User: How can a small helical protein grip an exposed, largely nonpolar helix with charged residues at one end? The target is the UPF0102 protein U91I_00850 from Pseudomonadota.

Target sequence: MTRKRRAAETRGRAAELIAALWLTLKGYRVLGQRLRTPFGEVDLAAWKQGVLVIVEVKARKTYDAGAYAVHPQAQQRIGRAAEVLAGRWRLNSAPIRFDLIVVGAGLLPKHERAAWMIEPRR

Starting minibinder: MDIEEYVEYALKEFGVDPKAAAKFQKKLRKFLRALDNGELTDERVQRRKARSLISELRRLLDEA

In silico complex, binder last:
């Protein structure tokens, strides 16, 4: 693996660790990280007050509001993955929320709750 | 895997000095126990402590 590829993987892993800890310190229960499903990988899944939270993590040097939008096709993929995870944990009756966390733009991670919603089609 | 185990595993994988990692883990455990026990009732104190932990984690990862 090249030095550049290893550095990028390291930054991504660091951001996910920081995001997971930040969620925990805010009272979330992190259920898992880098969770594989038939519809792809989910960065983080967490639980708080009866809500299953699926989290996308972005590692960035600067925060740029709106610049981290998740494309509609990715939203649908993550939505399907979230349903698989809900079934895996027997949480099918719980509401699912999709959050975004941006790490590295400042001292603290930026946590956008309900960053998108699942659409019927795209 | 709970957050304490995940952080411990990750700090080893990042090559953080074992002594520094153990010191951080001790601080993290103390915070989590206080949170679970309801001892962190002052939101300003909780926020300050959480910020300190995140700042320290970022420093450890940068140094590794």

Expert: It has to shield those nonpolar side chains from water without crowding them or burying unpaired charges. All structures and binding changes here come from computation, not experiment.

User: What does the binder mutation L32I do?

Expert: L32, in helix 2, only grazes target T24. Computed binding stays about the same. Isoleucine sits more snugly against that threonine, apparently to little effect, and the parent sequence keeps leucine.

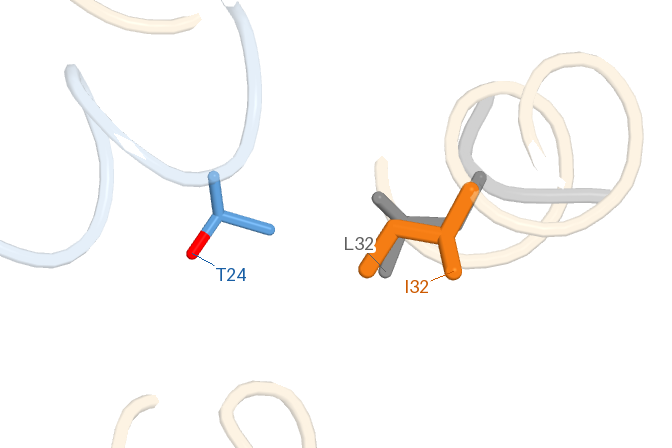
L32I beside target T24, with the old side chain gray, the new one orange and the target blue. In every panel, a dashed line is a polar contact in that particular model; some don't hold up in repeat predictions, and the text doesn't count them.

User: And L57F?

Expert: L57, in helix 3, rests on target L17, I18 and L21. The modelled interaction gets weaker, so leucine stays. The mutant cannot be placed reliably; perhaps the ring is too bulky here.

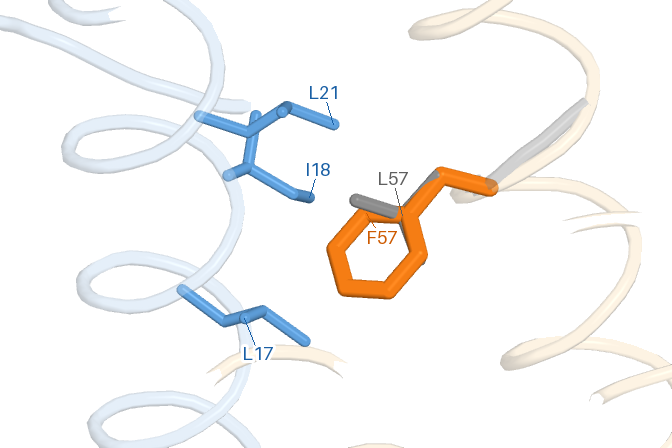
L57F overlaid on the parent's pose, with target L17, I18 and L21.

User: What about Y6S?

Expert: Y6, in helix 1, lies against target L17, A20 and Q33. Serine is predicted to impair binding and is dropped. No dependable pose emerges, but such a short side chain would probably leave that surface uncovered.

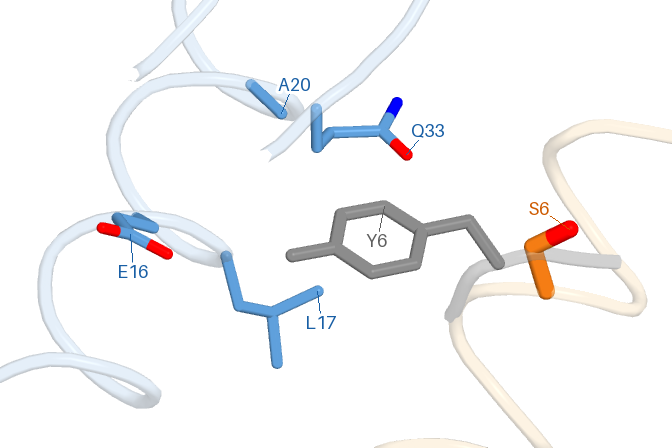
Y6S overlaid on the parent's pose, with target E16, L17, A20 and Q33.

User: How does V7L fare?

Expert: V7, in helix 1, just brushes target L17. Computed binding goes up, and V7L enters the parent sequence. Leucine lightly touches both L17 and L21 on the target. Binder Y6 gains a hydrogen bond to target Q33 and binder L61 reaches target A14, while binder L57 loses target L17. The benefit may come from the interface settling differently.

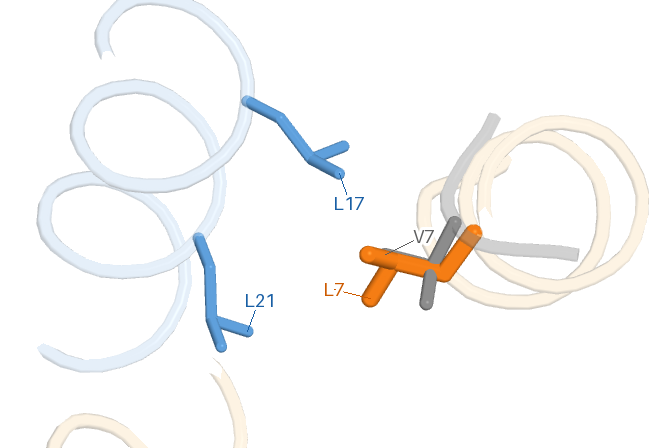
V7L with target L17 and L21.

User: What happens with A10G?

Expert: A10, in helix 1, sits against target L17. The modelled interaction gets much stronger, and the mutation is kept. Glycine hardly touches that leucine, but binder Y6 gains packing against target A20, and binder L7 against target L21. Glycine usually costs helix stability, yet removing the methyl group may let its neighbors approach more closely.

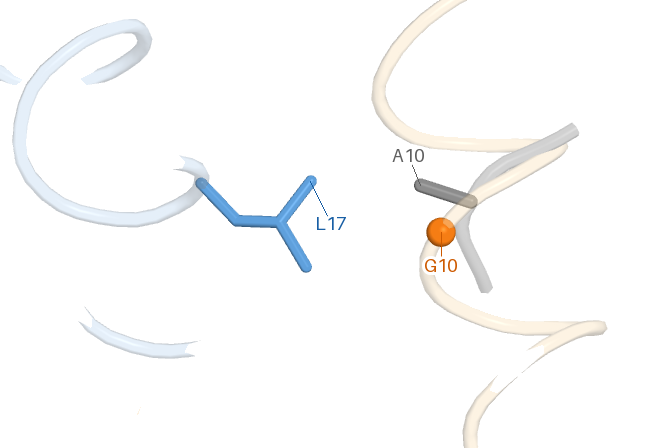
A10G with target L17.

User: And Y6F?

Expert: Binder Y6 covers target L17, A20 and Q33. Phenylalanine is strongly disfavored by the calculation, so tyrosine stays. The mutant has no trustworthy pose, and those packing contacts alone don't explain the loss. Taken with Y6S, it suggests that both ring and hydroxyl matter.

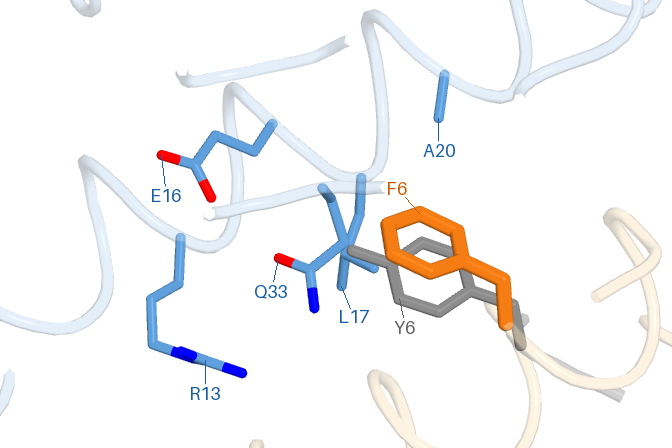
Y6F with target R13, E16, L17, A20 and Q33.

User: What does I54A do?

Expert: I54, in helix 3, nestles among target L21, W22, L25 and L108. Computed binding goes down sharply, and the mutation is discarded. The mutant's placement is uncertain, but alanine would probably leave a gap in this nonpolar cluster.

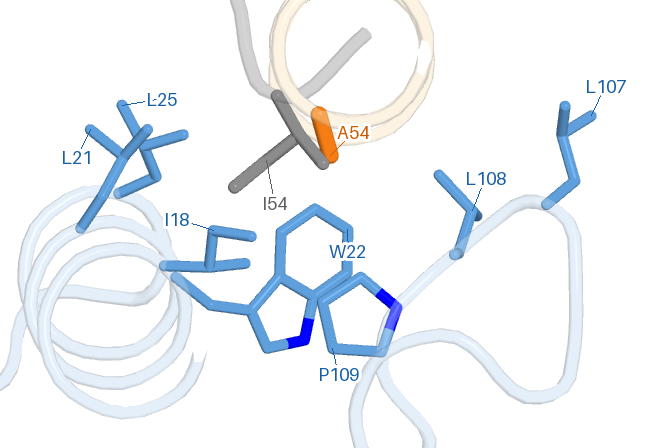
I54A with target I18, L21, W22, L25 and loop residues L107 to P109.

User: How about E13D?

Expert: Binder E13, in helix 1, forms a salt bridge with target R13. Aspartate is predicted to weaken binding, so glutamate remains. The bridge survives, leaving no obvious explanation, though the shorter side chain may hold it in poorer geometry.

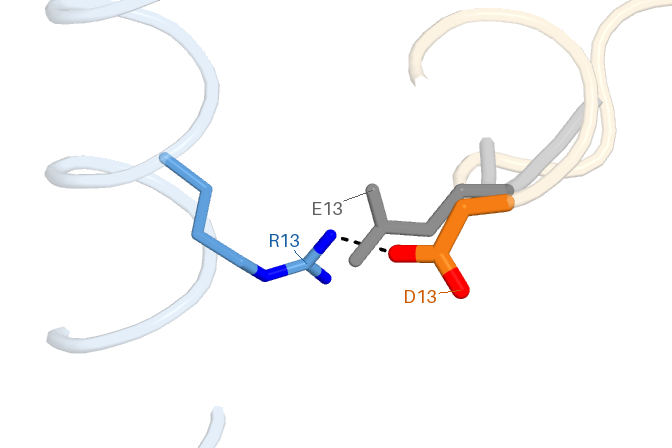
E13D with target R13.

User: And I54K?

Expert: Binder I54 again starts among target L21, W22, L25 and L108. The modelled interaction gets much weaker, and isoleucine stays. No reliable pose is found, but burying lysine's charge would be costly. Together with I54A, this points to a need for nonpolar bulk.

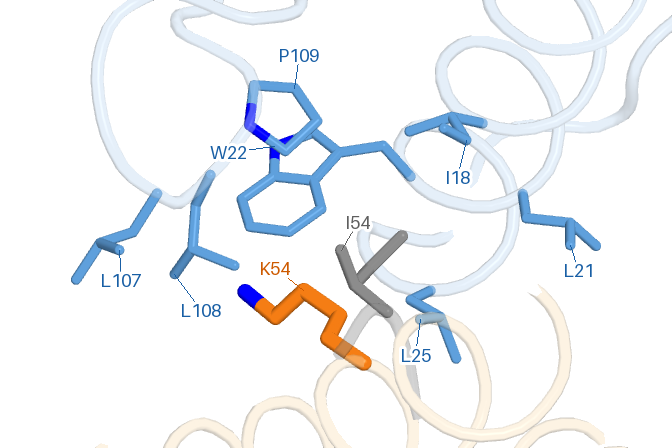
I54K with target I18, L21, W22, L25 and loop residues L107 to P109.

User: What comes of R58I?

Expert: R58, in helix 3, touches target I18 and hydrogen-bonds to the target backbone at G106 and L107. Isoleucine is predicted to improve binding and joins the parent sequence. It keeps the I18 contact without the hydrogen bonds, while binder I54 trades target L25 for I18 and P109. Better nonpolar packing may outweigh bonds for which water competes.

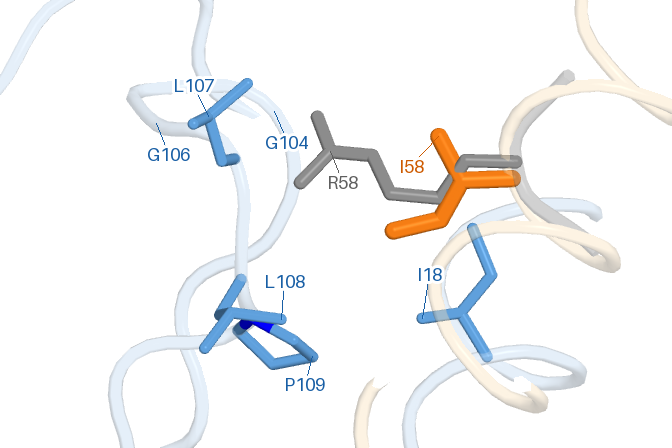
R58I with target I18, G104 and G106 to P109.

User: What about L35R?

Expert: L35, in helix 2, has no consistent target contact. Computed binding is essentially unchanged, so leucine stays. Arginine hydrogen-bonds to the target backbone at T24 and L25, but binder M1 loses its hold on target V30 and G32, possibly cancelling the gain.

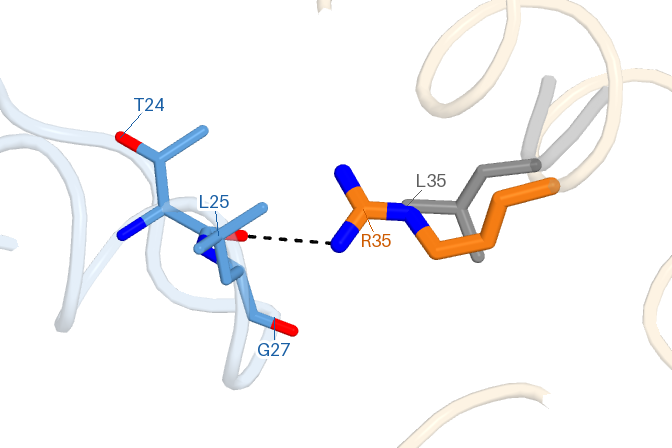
L35R with target T24, L25 and G27.

User: And M1F?

Expert: M1, in the binder's N-terminal loop, touches target V30 and G32 and shares a backbone hydrogen bond with that valine. The calculation shows no clear preference, and methionine remains. Phenylalanine spreads across target V30, L31, G32 and Q33 but loses the hydrogen bond, perhaps an even trade.

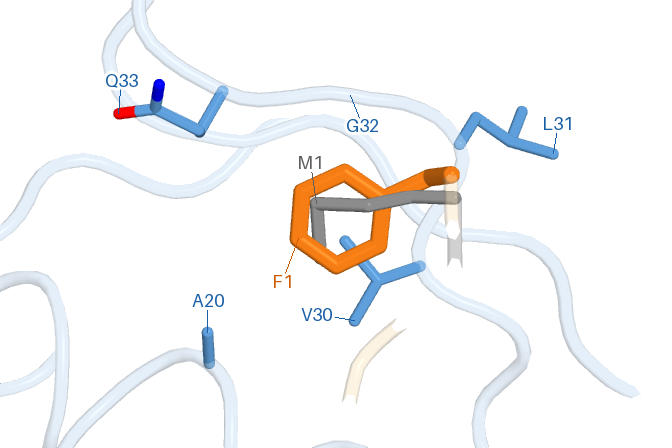
M1F with target A20 and V30 to Q33.

User: How does F31L fare?

Expert: F31, in helix 2, leans on target L25. The modelled interaction holds about steady, and the mutation is not kept. Leucine makes the same contact, although binder F24 loses target L21. Either nonpolar side chain seems adequate.

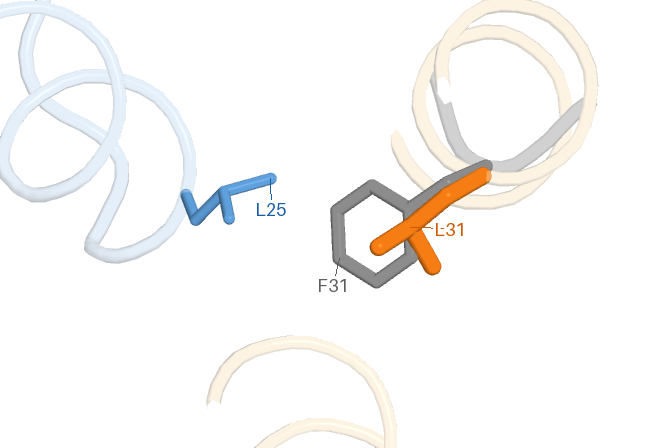
F31L with target L25.

User: What does I3Y do?

Expert: I3, in helix 1, fits against target A20 and T24. Tyrosine is predicted to impair binding severely and is rejected. It contacts target A20 and L21, hydrogen-bonding to the latter's backbone, and binder L28 also reaches that leucine. However, the T24 contact disappears and binder M1 lets go of target V30 and G32. The larger ring may pry the binder's N-terminus away.

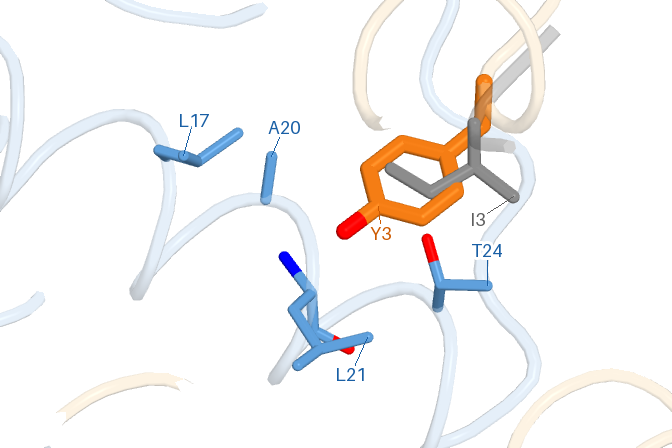
I3Y with target L17, A20, L21 and T24.

User: And T41R?

Expert: T41, in a binder loop, makes no lasting contact with the target. Computed binding hardly moves, so threonine stays. Arginine finds no partner either, probably because it is too far away.

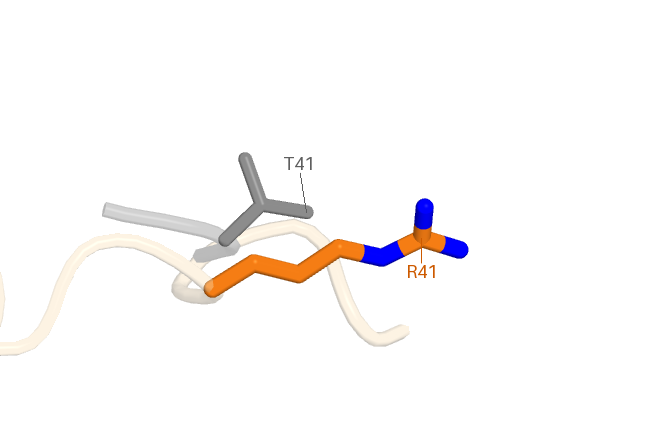
T41R, with no target residue near enough to draw.

User: What about D62E?

Expert: D62, in helix 3, has no regular partner on the target. The mutation is predicted to leave binding much as it is, and aspartate remains. Glutamate also makes no steady contact, so the extra length seems to offer little.

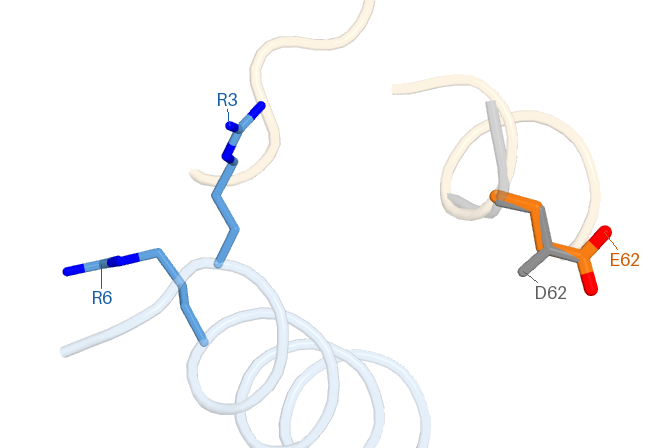
D62E with target R3 and R6.

User: Which design comes out best, and what does this target want?

Expert: The best carries V7L, A10G and R58I, and is strongly favored over the start by the calculation, with a confidently predicted interface.

Final sequence: MDIEEYLEYGLKEFGVDPKAAAKFQKKLRKFLRALDNGELTDERVQRRKARSLISELIRLLDEA

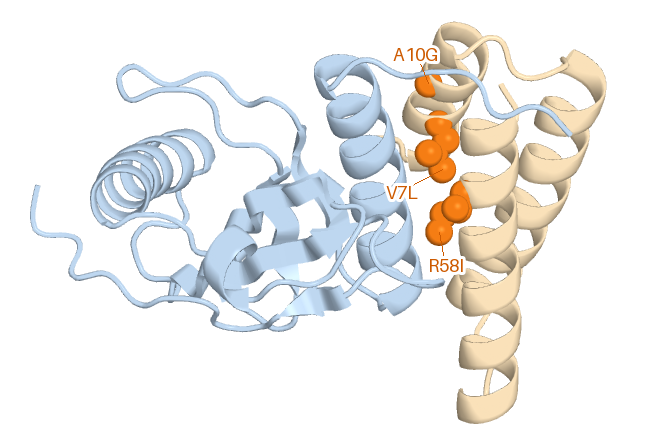
The final complex, with the target pale blue, the binder pale orange and the V7L, A10G and R58I sites as orange spheres.

The predictions favor closely fitted nonpolar side chains over target L17, I18, L21, W22 and L25. Binder helix 3 supplies aliphatic I54, L57, I58 and L61, while position 31 in helix 2 accepts phenylalanine or leucine.

On binder helix 1, they favor isoleucine at 3, tyrosine at 6, leucine at 7 and tiny glycine at 10. At the polar edge of the final model, target R13 forms a salt bridge with binder E13 and a hydrogen bond with binder Y6, and rests against binder F14.

They disfavor the aromatic replacements tried at binder positions 3 and 57, a small or charged residue at 54, a shorter acid at 13, and losing either ring or hydroxyl at 6. Extra hydrogen bonds do not guarantee better computed binding; shape appears to matter more.